The target was phosphatidylglycerophosphatase and protein-tyrosine phosphatase 1 from Pancrustacea: MTSRPGDMGWNMGWAFARLTFLPTLAFNVAMRRVSARQWYNRVDDRLILGALPFRGMTKELVEVEGVKGVVSMNEDYELMWLANAKKEWENVGVKFLQLSTTDIFEAPSQEKLQRGVEFIQEMEGSSEGGSVYVHCKAGRTRSATLVACYLMSKYKWSPEKALEHIVAARPHVWLGPRQHQALATFYETVVQS

The starting design was an 87-residue minibinder: NKLTPEEKEKEKKEYREFFNEILIALGDQLNLFFKKLYKYKKENKDKLSEGEKKALEKLKKSVIALAKAARKIIISLMNIFLKKIDQ

The site was largely helical and hydrophobic, running from target M8 and W10 to R33 and V34, with F54 and W81 contributed by loops. Two binder helices lay against it. All structures and binding effects described here came from computation rather than measurement. Each round mutated the best design so far, called the reference, which at first was the starting design.

## Round 1: position 15

The variant with Y to R at position 15, modelled with the target, was seemingly a weaker binder. In the reference, this first-helix tyrosine rested against target V29. The variant could not be placed reliably, but a charged arginine plausibly made a poor partner for valine. Y15 stayed.

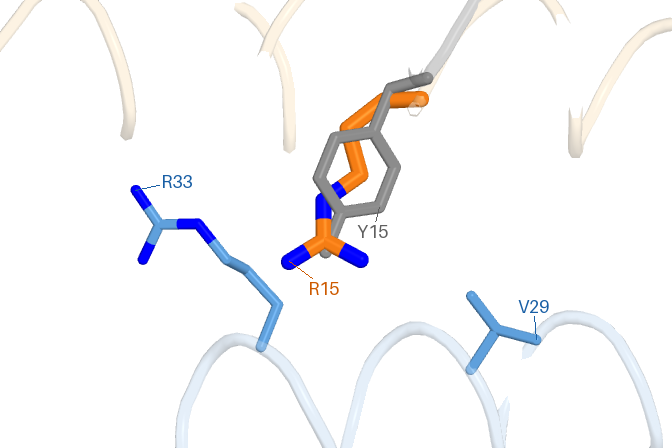
Y to R at position 15, laid onto the reference pose, with the old side chain gray, the new one orange and target V29 and R33 blue. Only one of the repeated predictions is pictured each time, with dashes for its possible hydrogen bonds; the text follows the consensus of the predictions, so the two can differ.

## Round 2: position 29

With Q to K at position 29, affinity was predicted to decrease. The glutamine, in the first helix, had touched target R18 and W81. No dependable complex emerged for lysine, whose positive charge may have been repelled by that arginine. The mutation was dropped.

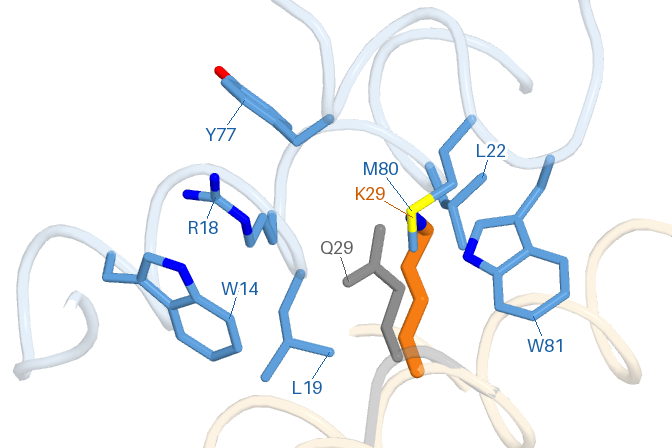
Q to K at position 29, with target residues including R18 and W81.

## Round 3: positions 29 and 37

Together, Q to L at position 29 and L to V at position 37 were computed to be detrimental to binding. Binder Q29 had met target R18 and W81, and binder L37 had met target W10. The new contacts were uncertain. Either the lost polar group or the shorter side chain at 37 could have been responsible, and neither mutation was kept.

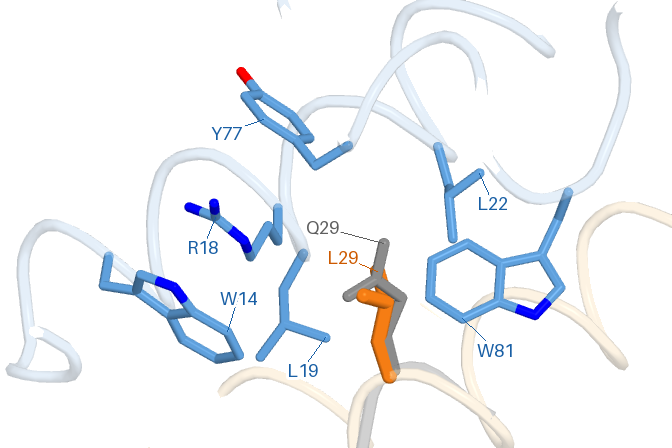
Q to L at position 29, laid onto the reference pose near target R18 and W81.

## Round 4: position 77

After L to F at position 77, predicted affinity sank below that of the reference. This second-helix leucine had nestled against target A26 and F27. A rigid ring may have been too bulky there, although no trustworthy arrangement was available to confirm it. Leucine was retained.

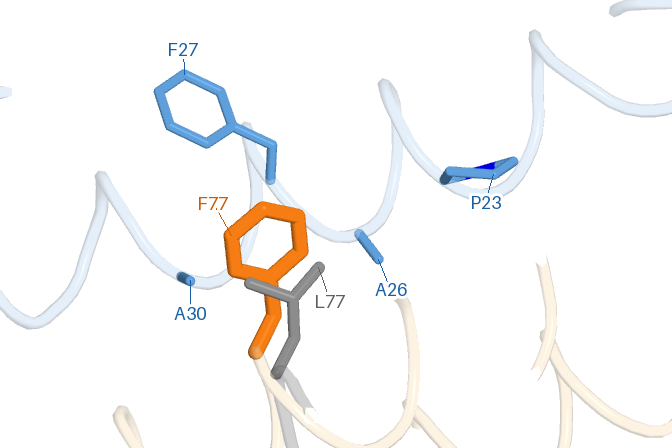
L to F at position 77, beside target P23, A26, F27 and A30.

## Round 5: positions 11 and 18

E to P at position 11 with F to H at position 18 was expected to leave the design less able to bind. Binder E11 had formed a salt bridge with target R33, while binder F18 had covered target V29 and F54. The variant's placement was unresolved. Proline removes the charge and can disrupt a helix, and histidine is more polar than phenylalanine, so either could have hurt. Both were discarded.

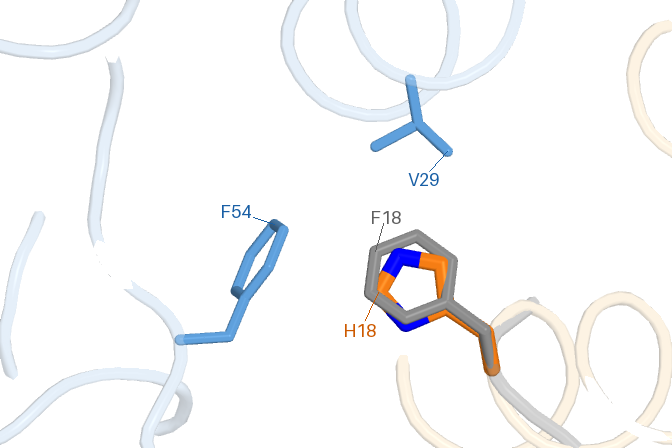
F to H at position 18, laid onto the reference pose beside target V29 and F54.

## Round 6: positions 59 and 77

With L to F at both positions 59 and 77, modelled binding moved downward. Binder L59 had contacted target W10 and M12, and binder L77 target A26 and F27. The variant had no convincing bound arrangement and was set aside. Since the mutation at 77 had already lost ground alone, the effect at 59 remained unknown.

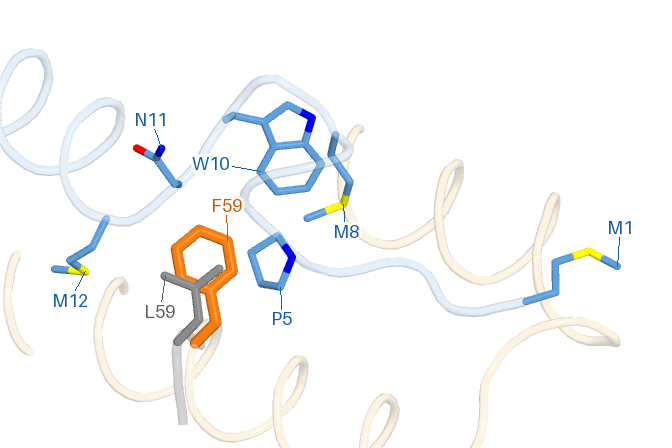
L to F at position 59, with target residues including W10 and M12.

## Round 7: position 33

Modelled in the complex, the variant with F to D at position 33 appeared to be a weaker binder. The first-helix phenylalanine had leaned on target W10 and W14. Aspartate's contacts could not be established, but a small charged group was unlikely to replace aromatic packing against tryptophans. F33 remained.

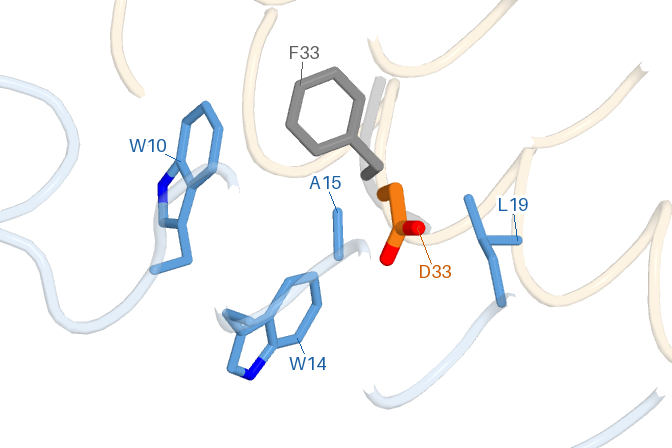
F to D at position 33, near target W10, W14, A15 and L19.

## Round 8: position 66

Following L to Y at position 66, affinity was expected to fall. The second-helix leucine had sat among target M12, F16 and L19. Tyrosine's larger ring and hydroxyl may have fitted this nonpolar patch poorly, though the variant's geometry was uncertain. The reference stood.

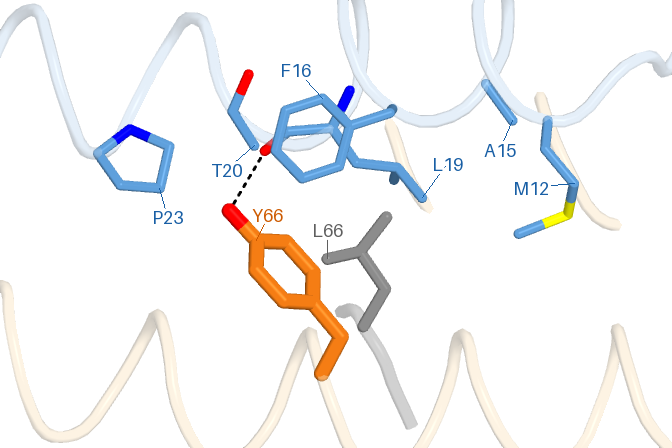
L to Y at position 66, with target residues including M12, F16 and L19.

## Round 9: position 73

For predicted binding, I to E at position 73 was detrimental. Isoleucine, on the second helix, had lain against target P23. The variant gave no reliable complex, but proline's nonpolar ring presumably offered nothing to compensate a carboxylate. The mutation was rejected.

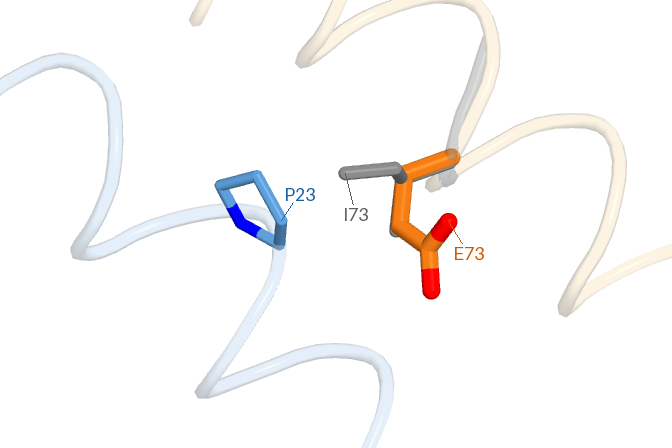
I to E at position 73, beside target P23.

## Round 10: position 62

With S to V at position 62, computed affinity dropped below that of the reference. The second-helix serine had touched target M12. Valine might seem a natural partner for methionine, and without a credible placement of the variant, the contacts did not explain the loss. Serine stayed.

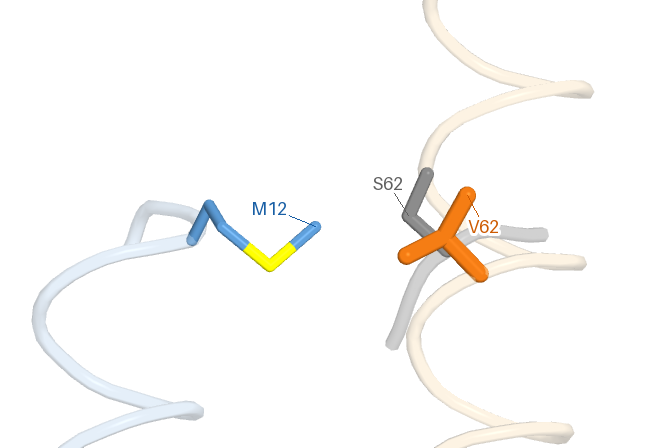
S to V at position 62, beside target M12.

## Round 11: position 18

F to I at position 18 was predicted to leave the design better able to bind. Isoleucine kept phenylalanine's contacts with target V29 and F54. Nearby, binder Y15 gained a hydrogen bond to target R32, and binder F19 and I22 reached target V29 and L25, respectively, although binder F81 lost target V34. A smaller but still hydrophobic side chain may have let the first helix settle closer. This variant became the reference.

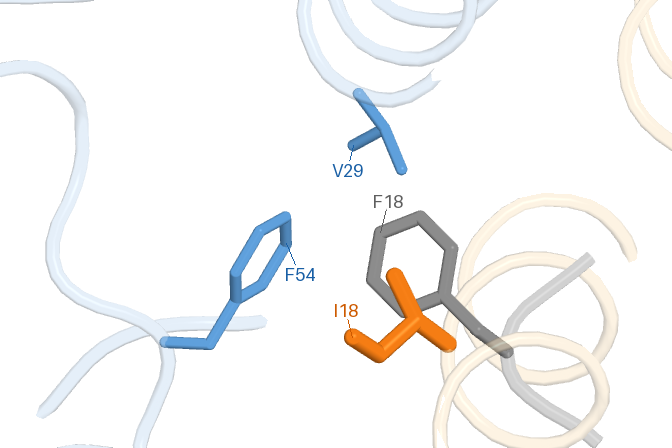
F to I at position 18, beside target V29 and F54.

## Round 12: position 29

After Q to E at position 29, modelled binding moved sharply upward. Glutamate preserved the packing against target R18 and W81, adding a salt bridge to the former and a hydrogen bond to the latter. Binder I22 also reached target F54, and binder L77 target A30. Charge complementarity was a likely explanation, consistent with the loss seen for lysine. E29 joined I18 in the reference.

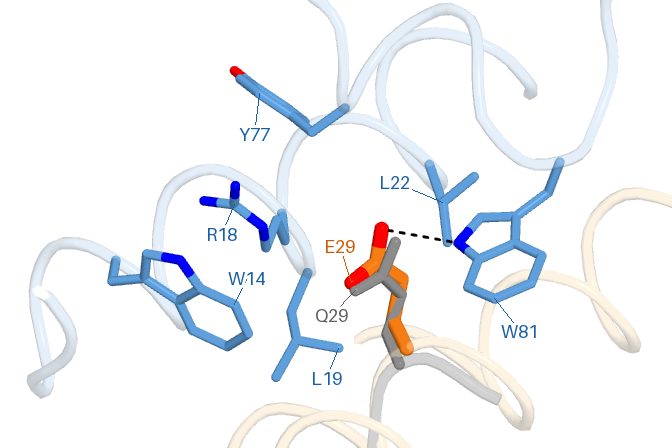
Q to E at position 29, with target residues including R18 and W81.

## Round 13: positions 28 and 81

The variant with D to K at position 28 and F to V at position 81 was, as modelled, a stronger binder. Lysine lay against target W81, as aspartate had. On the second helix, valine kept phenylalanine's contacts with target A30 and R33 but gave up V29. Binder E11 and Y15 gained packing against target R33, while binder K84 lost it. Neither mutation was tested alone, so the credit belonged to the pair, and both were carried forward.

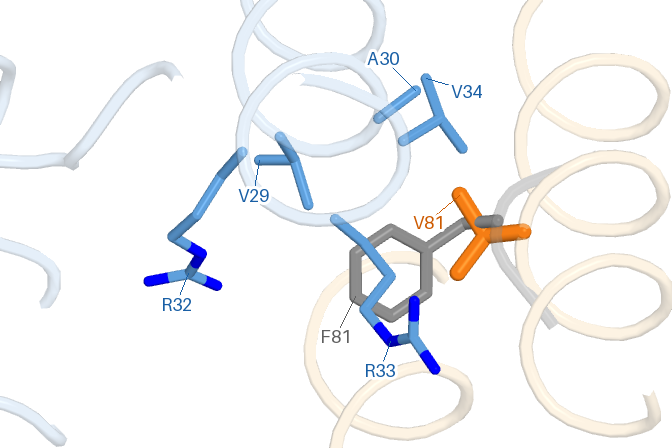
F to V at binder position 81, with target residues including V29, A30 and R33.

## Round 14: position 48

With L to R at position 48, affinity was predicted to stay about level. This loop leucine had only grazed target P5, and arginine made no lasting contact. The position probably lay too far out to matter, and the reference was unchanged.

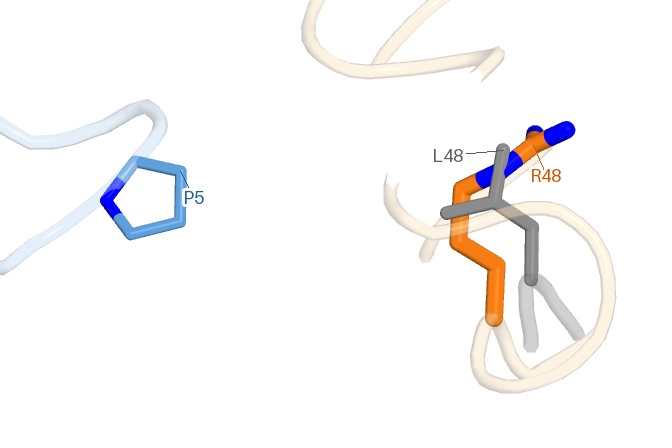
L to R at position 48, with target P5.

## Round 15: position 32

L to M at position 32 was computed to be roughly neutral for binding. The first-helix leucine had contacted target W14, and flexible methionine reached target M80 and W81 as well. That wider reach brought no evident advantage, so leucine was kept.

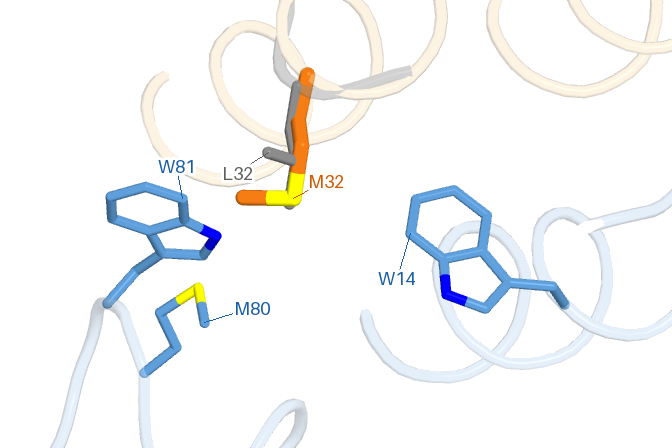
L to M at position 32, near target W14, M80 and W81.

## Round 16: position 73

After I to Y at position 73, predicted affinity remained close to that of the reference. Both side chains rested on target P23. Tyrosine's ring presumably supplied a nonpolar surface that glutamate had lacked, but with no gain, isoleucine stayed.

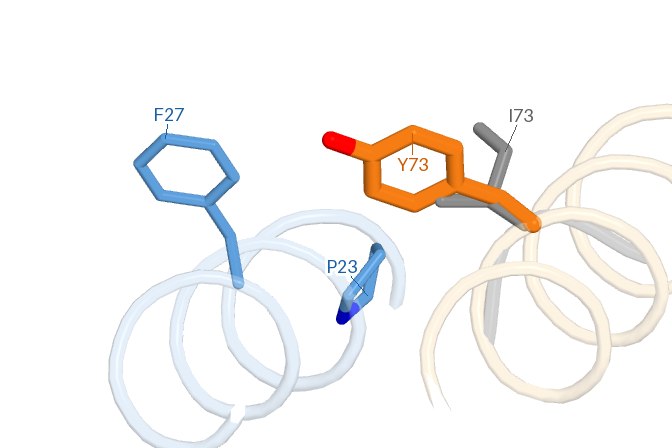
I to Y at position 73, beside target P23 and F27.

## Round 17: position 21

With E to R at position 21, modelled binding moved neither clearly up nor down. The first-helix glutamate had brushed target F54 and L82, and arginine brushed only L82. Such marginal contact probably explained the tolerance of a charge reversal. The mutation was not adopted.

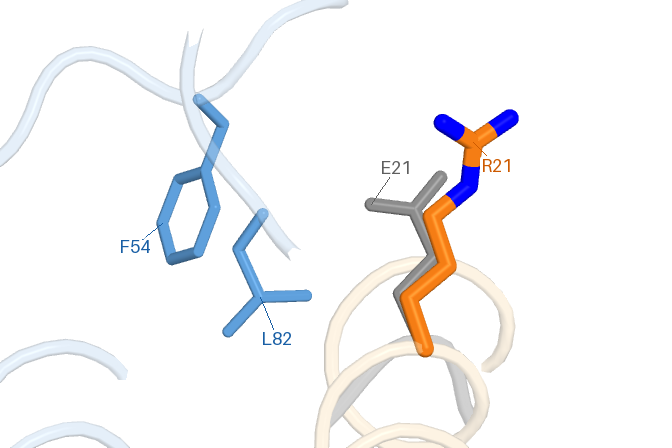
E to R at position 21, near target F54 and L82.

## The resulting design

The best design carried F to I at position 18, D to K at 28, Q to E at 29 and F to V at 81: NKLTPEEKEKEKKEYREIFNEILIALGKELNLFFKKLYKYKKENKDKLSEGEKKALEKLKKSVIALAKAARKIIISLMNIVLKKIDQ

It was predicted to bind far better than the starting design, with a confidently modelled interface. Here binder E29 retained its packing against target R18 and its hydrogen bond to target W81, although the salt bridge was no longer evident.

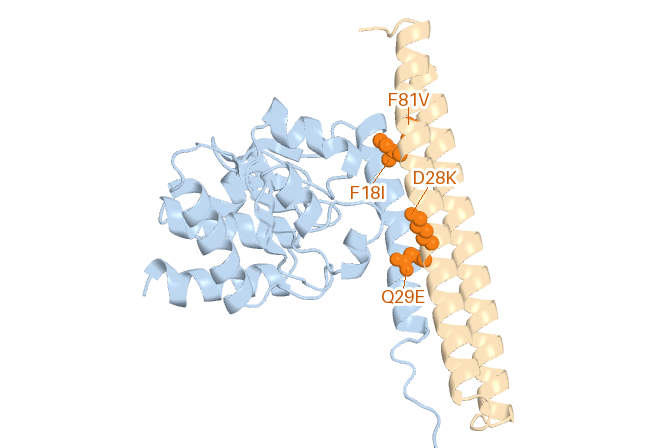
The final complex, with the target pale blue, the binder pale orange and side chains differing from the start as orange spheres.

The predictions favored a broad hydrophobic face with a few matched polar groups. On the binder's first helix, this meant aromatic F33 against target W10 and W14, compact nonpolar I18 against target V29 and F54, and acidic E29 beside target R18 and W81. Binder Y15 and E11 supplied polar partners for target R32 and R33. On the second helix, the predictions favored leucines at 66 and 77, serine at 62, and isoleucine or tyrosine at 73 over target P23. Binder K28 and V81 were favored as a pair, while the substitutions at 21, 32 and 48 made little difference.

The changes to avoid, by the same predictions, were lysine at binder position 29, arginine at 15, acidic groups at 33 or 73, valine at 62, and aromatic rings in place of the leucines at 66 and 77.